Mutations in a nanobody directed at the carrier domain of easA

Target, the carrier domain of the nonribosomal peptide synthetase easA from Emericella nidulans: TNNEVVEKDIREICAEVLRRPVGKIKLDKSFIAQGGDSLLAIKLMARCGEAGYTITINDMLQATSIRELCQSVKLAE

Starting nanobody (VHH): QVQLQESGGGLVQPGGSLRLSCAASGSTSSIRRMGWYRQAPGKQRELVAAIHDDHSALYADSVKGRFTISRDNAKNTVYLQMNSLKPEDTAVYYCTARLAGYAEQYWGQGTQVTVSS

Co-folded model of the target and the binder:
């Protein structure tokens, strides 16, 4: 489904941004809980945009997990 | 590094079908994702469909049920089968590829699809 692809993409992008192996990125934890900060959040937004996914800072602050964040993603225009 | 060559665009009547192809060449050892974007005159470019190397696929709502993306990993080639075409599908269609471990995408030059009676 779309959700499966979005989750795989964002998990990989999170791994790149956090400089961690993709297997260490937990979908049930937030980006911040896994070592993200405001600077890295901006980088995550930019990288996701390149993959066709629009995520706002507000979306990231409201999400309690990467899985929840993926549900708020909009396909970019 | 990675070159993308689209083919299969053209002029078709509403309700018709087209099949787009895009072959990747160059440094293609690990292409995680291939996909299609489109841009109509006066509009922003939009993601149409994407497919990962495990064949899981994503579709824009506007094309779901009508378009099918597939890929041949041995040939590093992605396909877009477009059925039940509408005038609203008229656009330049761009092929993309993303290597494993990278967020940056490579882009093809585009192929024109025109749906008109």
């Amino acid at each position: 489904t779309n959700n499966e692809v979005v989750e795989k993409d964002i998990r990989e992008i999170c791994a790149e941004v956090l400089r961690r192996p993709v297997g260490k990125i937990k979908l049930d934890k937030s980006f911040i809980a896994q070592g993200g900060d405001s600077l890295l959040a901006i980088k995550l937004m930019a990288r996701c945009g390149e993959a066709g996914y629009t995520i706002t800072i507000n979306d990231m602050l409201q999400a309690t997990s990467i899985r929840e964040l993926c549900q708020s993603v909009k396909l970019a225009e | 590094q990675v070159q993308l060559q689209e083919s299969g665009g053209g002029l078709v009547q509403p309700g018709g079908s087209l099949r787009l192809s895009c072959a990747a060449s160059g440094s293609t050892s690990s292409i995680r994702r291939m996909g299609w974007y489109r841009q109509a005159p006066g509009k922003q470019r939009e993601l149409v469909a994407a497919i990962h190397d495990d064949h899981s696929a994503l579709y824009a709502d506007s094309v779901k049920g009508r378009f099918t993306i597939s890929r041949d990993n041995a040939k590093n080639t992605v396909y877009l089968q477009m059925n039940s075409l509408k005038p609203e599908d008229t656009a330049v269609y761009y092929c993309t590829a993303r290597l494993a471990g990278y967020a940056e995408q490579y882009w093809g030059q585009g192929t024109q699809v025109t749906v008109s009676s």

The target site comprised helical residues, including Val5, Lys8, Asp9, Glu12, Ile13, Glu16, Arg47, Glu50 and Ala51, and loop residues such as Gly52, Tyr53 and Leu75 to Glu77. Numbering runs sequentially along each chain and follows no antibody scheme. All structures and outcomes described here were computed, and none was measured. Every mutation was in the nanobody, and each mutant was built from and compared with the parent, the best design up to that point.

1. Leu58→Tyr was predicted to be strongly deleterious. In the parent, this CDR2 leucine rested against target Asn2, Val5, Tyr53 and Leu75; the mutant could not be placed reliably on the target. A larger ring with a polar tip probably suited this mostly nonpolar patch poorly.

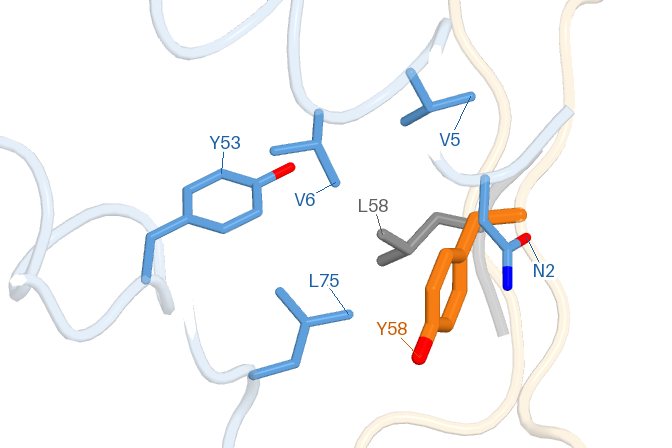
Leu58→Tyr near target Asn2, Val5, Tyr53 and Leu75, with the old side chain gray, the new one orange and target residues blue. Dashes in these pictures mark polar contacts in a single prediction; only those that persist from model to model count as bonds in the text.

2. The calculation strongly disfavored Arg33→Met + Arg98→Tyr, and no dependable complex emerged. Arg33 in CDR1 had formed a salt bridge with target Asp9 and hydrogen bonds to Tyr53 and the Ala51 backbone, while Arg98 in CDR3 had paired with target Asp9 and Glu12. Two positive charges facing an acidic surface were removed together, so their effects could not be separated.

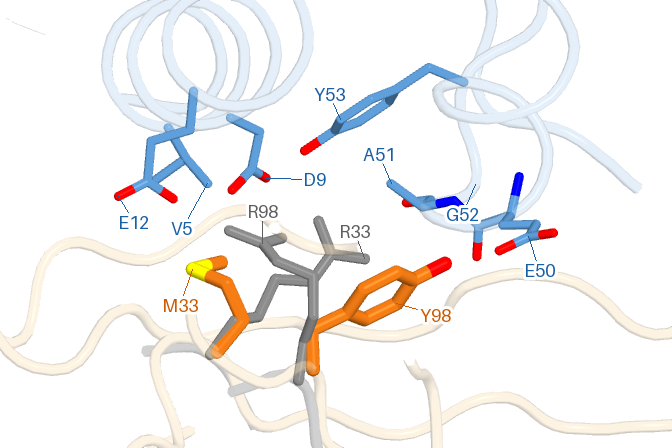
Arg33→Met + Arg98→Tyr laid onto the parent's pose, near target Asp9, Glu12, Ala51 and Tyr53.

3. Asp54→Thr + Ser56→Trp + Leu58→Val was predicted to be highly deleterious. Asp54 had held target Lys8 by a salt bridge and Ser56 by a hydrogen bond. The mutant, whose placement was uncertain, replaced both partners of this lysine and shortened the nonpolar side chain at 58, any of which may have contributed.

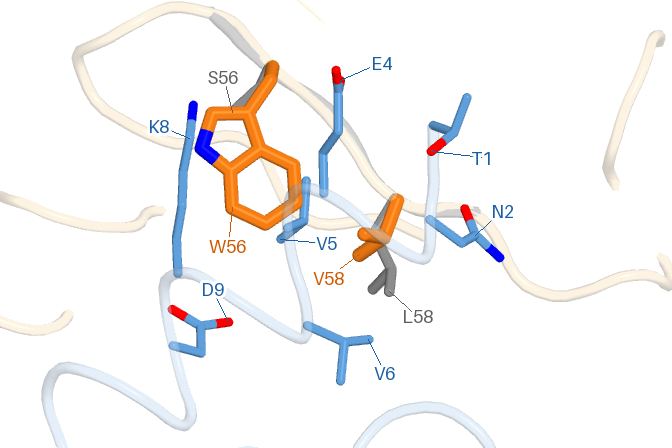
Ser56→Trp and Leu58→Val laid onto the parent's pose, near target Asn2, Val5 and Lys8.

4. His52→Tyr + Glu104→Asn was heavily disfavored and yielded no trustworthy binding mode. His52 in CDR2 had lain against target Val5, Lys8 and Asp9, hydrogen bonding to the last, whereas Glu104 in CDR3 had only grazed target Glu50. A poor fit of the bulkier ring at 52 seemed the likelier cause, although it was not tested alone.

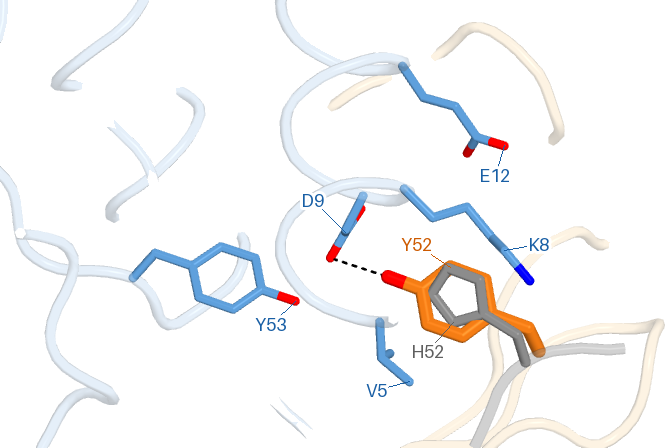
His52→Tyr beside target Val5, Lys8, Asp9 and Glu12.

5. For Ser56→Val + Gly101→Leu, the prediction was strongly deleterious, with the complex left ill defined. Valine could not reproduce the hydrogen bond from Ser56 to target Lys8. Gly101 in CDR3 had made only marginal contact with target Glu16, so the parent's contacts said little about the leucine's role.

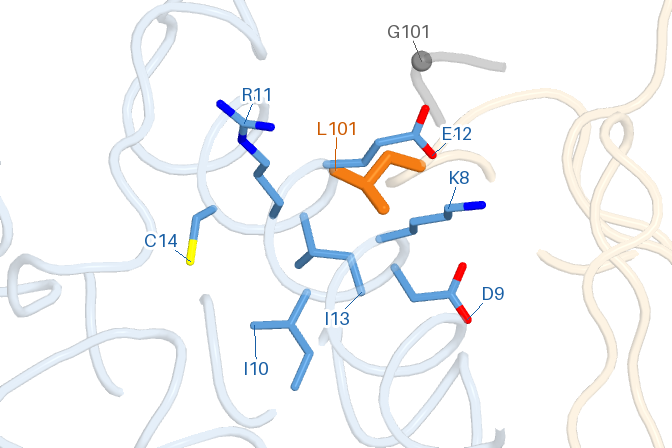
Gly101→Leu laid onto the parent's pose, near target Asp9, Glu12 and Ile13.

6. Arg33→Ile + Asp54→Ser was strongly disfavored by the calculation. The mutations removed the charges that had paired with target Asp9 and Lys8, respectively, and no convincing pose was found. Isoleucine also lacked donors for the hydrogen bonds to target Ala51 and Tyr53.

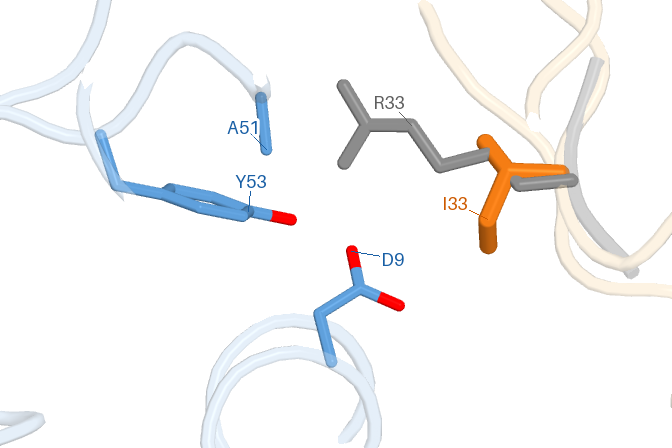
Arg33→Ile near target Asp9, Ala51 and Tyr53.

7. Arg98→Tyr + Gln105→His was predicted to be beneficial and became the parent. Position 98 gave up its salt bridges to target Asp9 and Glu12; the tyrosine instead lay against Glu50 and Ala51 and hydrogen bonded to the Glu50 backbone. His105 leaned on target Glu50, whose backbone Gln105 had bonded. Nanobody Ala103 left target Arg47, but the unchanged Tyr102 settled against target Asp9 and Glu12, hydrogen bonding to Asp9. This rearrangement of CDR3 may have outweighed the lost charge pairs.

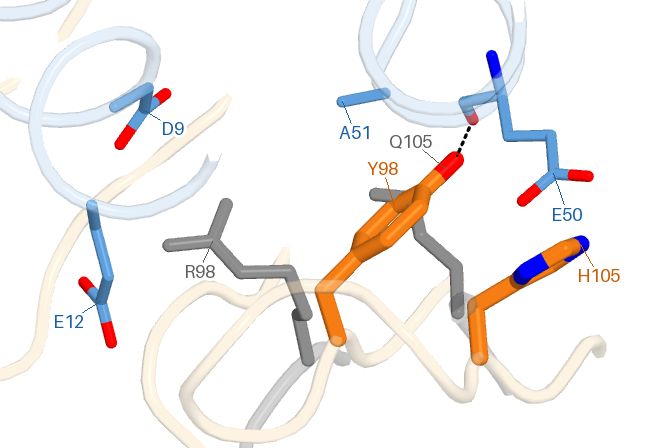
Arg98→Tyr + Gln105→His with target Asp9, Glu12, Glu50 and Ala51.

8. Arg33→Met was predicted to be severely deleterious on its own, leaving no reliable pose. Methionine is long and flexible like arginine but cannot replace its bonds to target Asp9, Ala51 and Tyr53. The charged, hydrogen-donating tip therefore appeared essential, and its loss might suffice to explain mutants 2 and 6.

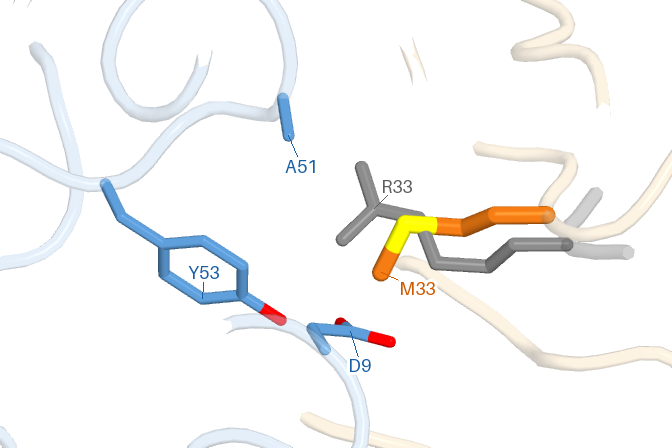
Arg33→Met near target Asp9, Ala51 and Tyr53.

9. The calculation strongly disfavored Tyr98→Gly + Gly101→Asp + Tyr102→Glu. In the parent, Tyr98 had covered target Glu50 and Ala51, the Gly101 backbone had bonded to target Glu12, and Tyr102 had spanned target Asp9, Glu12, Ile13 and Ala51. None of the replacements kept a stable contact, although framework Tyr37 gained packing against target Gly52. Lost ring surface and repulsion between acids were both plausible causes.

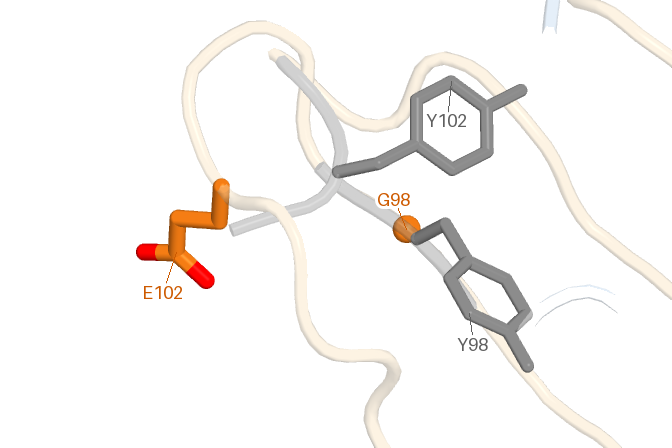
Tyr102→Glu and Tyr98→Gly, with the parent laid onto the mutant's pose.

10. Ser30→Arg + His52→Arg + Gly101→Ser was strongly favored and was carried forward. His52 had offered target Asp9 a hydrogen bond; Arg52 formed salt bridges with both Asp9 and Glu12 while lying along Val5 and Lys8. Ser101 hydrogen bonded to target Glu16, replacing the glycine's backbone bond to Glu12, and the nanobody's Tyr102 backbone also reached Glu16. Position 30 had no persistent contact before or after. The new charge pairs were the most plausible source of the gain, though no mutant isolated them.

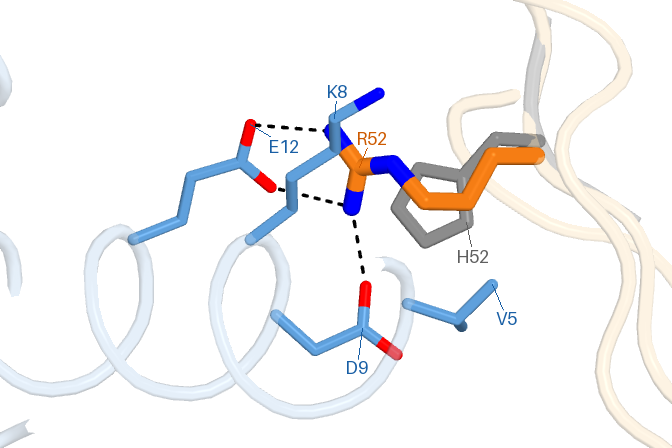
His52→Arg with target Val5, Lys8, Asp9 and Glu12.

11. Tyr59→His + Tyr102→Asp was predicted to be strongly deleterious. Position 59 in CDR2 kept its backbone hydrogen bond to target Asn2, but Asp102 retained none of the tyrosine's contacts, including hydrogen bonds to target Asp9 and Glu12. Nanobody Arg32 lost its packing on Glu12, while framework Tyr37 moved from target Gly52 to Ala76 and Glu77. A short acid was probably ill suited to a position facing carboxylates.

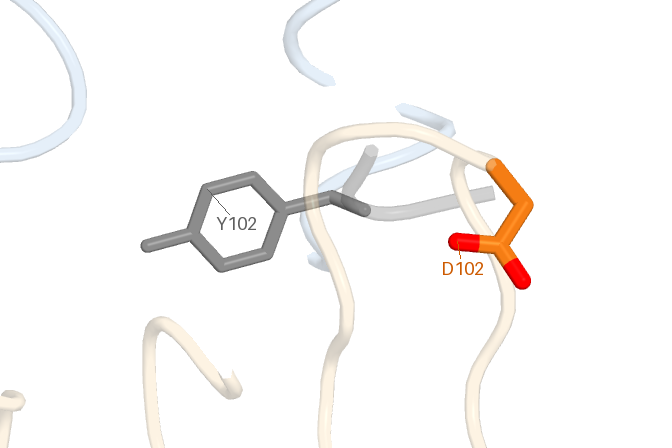
Tyr102→Asp, with the parent laid onto the mutant's pose.

12. Arg33→Trp + Tyr102→Phe + His105→Arg was heavily disfavored, and its placement was unreliable. The mutations removed the arginine that bridged to target Asp9, the hydroxyl near target Asp9 and Glu12, and the imidazole resting on target Glu50. Given mutant 8, losing Arg33 could have been enough.

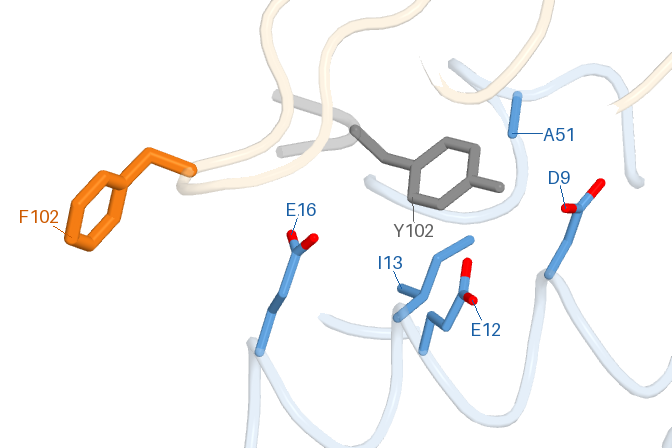
Tyr102→Phe laid onto the parent's pose, near target Asp9, Glu12, Ile13 and Ala51.

13. Leu58→Val + Tyr98→Trp was predicted to be deleterious. Valine still touched target Asn2 and Val5 but no longer reached Tyr53 or Leu75. Tryptophan kept the contact with target Ala51 and the bond to the Glu50 backbone, but lost the packing against Glu50. Framework Leu47 gained contact with target Leu75 while losing its backbone bond to Ala76, and nanobody Tyr102 lost its bond to target Glu16. Poorer packing at either mutated position could have been responsible.

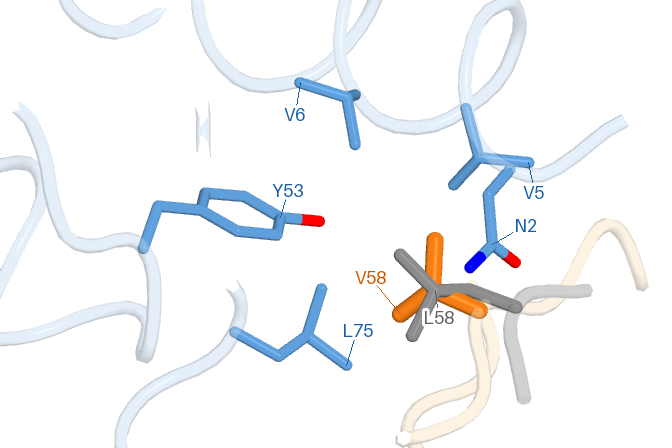
Leu58→Val near target Asn2, Val5, Tyr53 and Leu75.

14. The calculation favored Tyr98→Leu, which became the parent. Leucine preserved the packing against target Glu50 and Ala51, and nanobody His105 took over the hydrogen bond to the Glu50 backbone. Nanobody Arg33 gained packing on target Ala51, and the Ser101 backbone bonded to target Arg47, while Tyr102 lost its backbone bond to target Glu16. A compact nonpolar side chain apparently sufficed here and may have let its neighbors fit more closely.

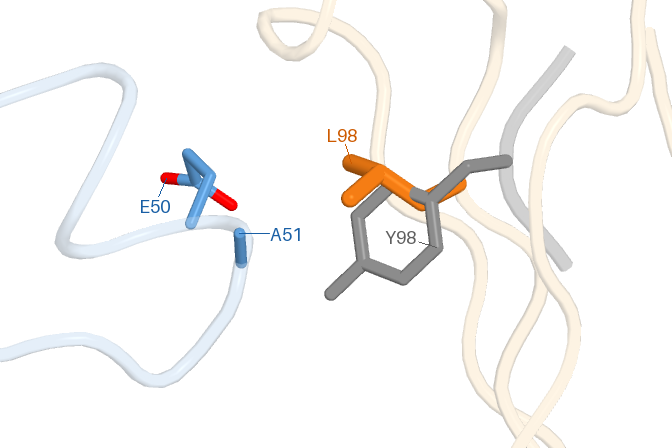
Tyr98→Leu beside target Glu50 and Ala51.

15. Arg33→Ser + Ser101→Arg + Tyr102→Ile was predicted to be highly deleterious, giving no credible complex. Serine could not match the reach or charge of Arg33, and isoleucine removed the ring that had covered target Asp9, Glu12, Ile13 and Arg47. Arg101 added positive charge where the serine backbone had bonded to target Arg47. The individual effects were unresolved.

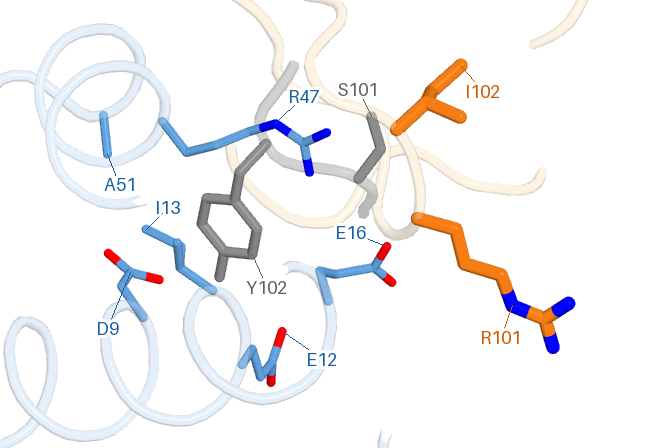
Tyr102→Ile and Ser101→Arg laid onto the parent's pose, near target Asp9, Glu12, Glu16 and Arg47.

16. Leu58→Tyr + Tyr59→Leu + Tyr102→Arg was strongly disfavored, and the nanobody shifted on the target. Tyr58 retained only target Asn2 among the leucine's partners, while Leu59 kept the backbone bond to that residue. Arg102 left the tyrosine's site and merely brushed target Glu50. New salt bridges from nanobody Arg30 and Arg32 to target Glu12 and Glu16, respectively, did not compensate, suggesting that charge could not substitute for close packing.

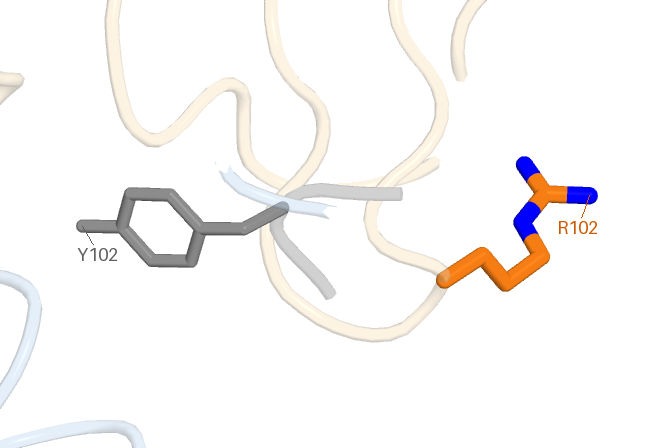
Tyr102→Arg, with the parent laid onto the mutant's pose.

17. Ser101→Tyr + Tyr102→Phe was predicted to be roughly neutral, and the parent was retained. Tyr101 spread over target Glu12, Ala15 and Glu16, and its backbone bonded to Glu12 instead of Arg47. Phe102 lost the hydrogen bonds to target Asp9 and Glu12 but still covered them and Ile13, also touching Ala51 and bonding through its backbone to Arg47. Nanobody Arg33, Leu98 and Ala103 each lost some packing. Gains and losses may have canceled, and the hydroxyl at 102 appeared dispensable in this combination.

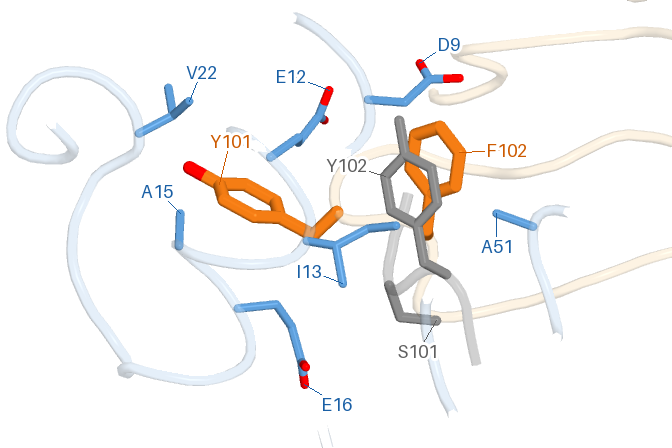
Ser101→Tyr + Tyr102→Phe with target Asp9, Glu12, Ile13, Ala15 and Glu16.

18. The calculation strongly disfavored Arg33→Asp + Tyr59→Arg + Leu98→Ser and found no dependable pose. Aspartate reversed the charge facing target Asp9, and serine removed the nonpolar surface that had met target Glu50 and Ala51. Tyr59 had bonded to target Asn2 through its backbone, so the reversal at 33 was the more likely culprit.

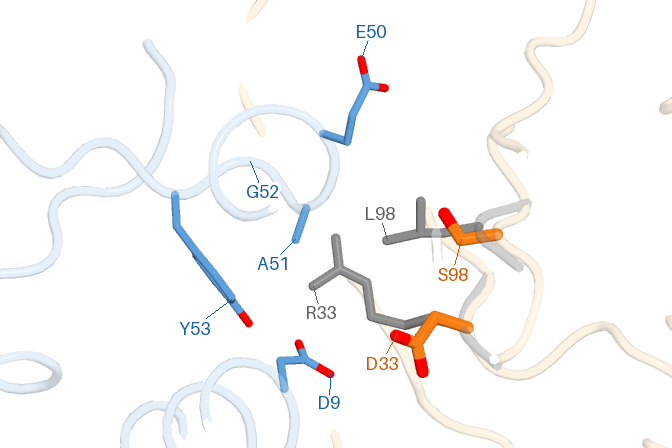
Arg33→Asp and Leu98→Ser laid onto the parent's pose, near target Asp9, Glu50, Ala51 and Tyr53.

The best design overall was mutant 14, which carried Ser30→Arg + His52→Arg + Arg98→Leu + Gly101→Ser + Gln105→His. It was strongly favored over the starting nanobody, and its interface was predicted with confidence.

Final nanobody: QVQLQESGGGLVQPGGSLRLSCAASGSTSRIRRMGWYRQAPGKQRELVAAIRDDHSALYADSVKGRFTISRDNAKNTVYLQMNSLKPEDTAVYYCTALLASYAEHYWGQGTQVTVSS

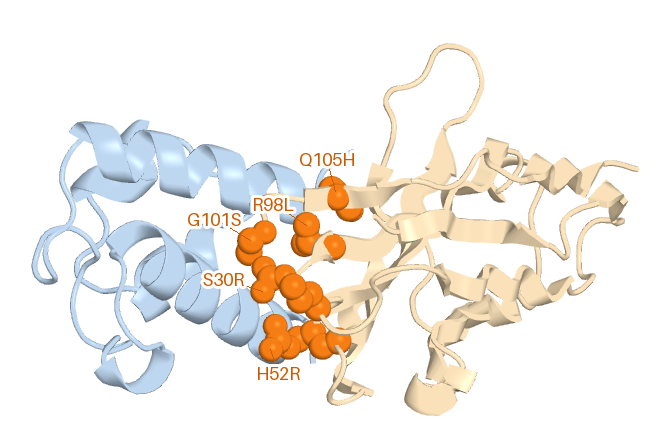
The final complex, with the target pale blue, the nanobody pale orange and side chains that differ from the start as orange spheres.

The predictions favored a binder that met the target's acidic helix with long cationic side chains: Arg33 at Asp9, Arg32 at Glu12 and Arg52 at both. Nanobody Asp54 supplied the opposite charge for target Lys8. Around these, the calculation preferred leucine at 58 for target Val5, Tyr53 and Leu75, leucine at 98 for target Glu50 and Ala51, and an aromatic ring at 102 over target Asp9, Glu12 and Ile13. His105 bonded to target Glu50, while the backbones of nanobody Tyr37's neighbor strand at Leu47 and of Tyr59 bonded to target Ala76 and Asn2, respectively. The changes to avoid, by these predictions, were any replacement of Arg33, tyrosine or valine at 58, and charged or nonaromatic residues at 102, although only Arg33→Met and Leu58→Tyr among these were tested alone.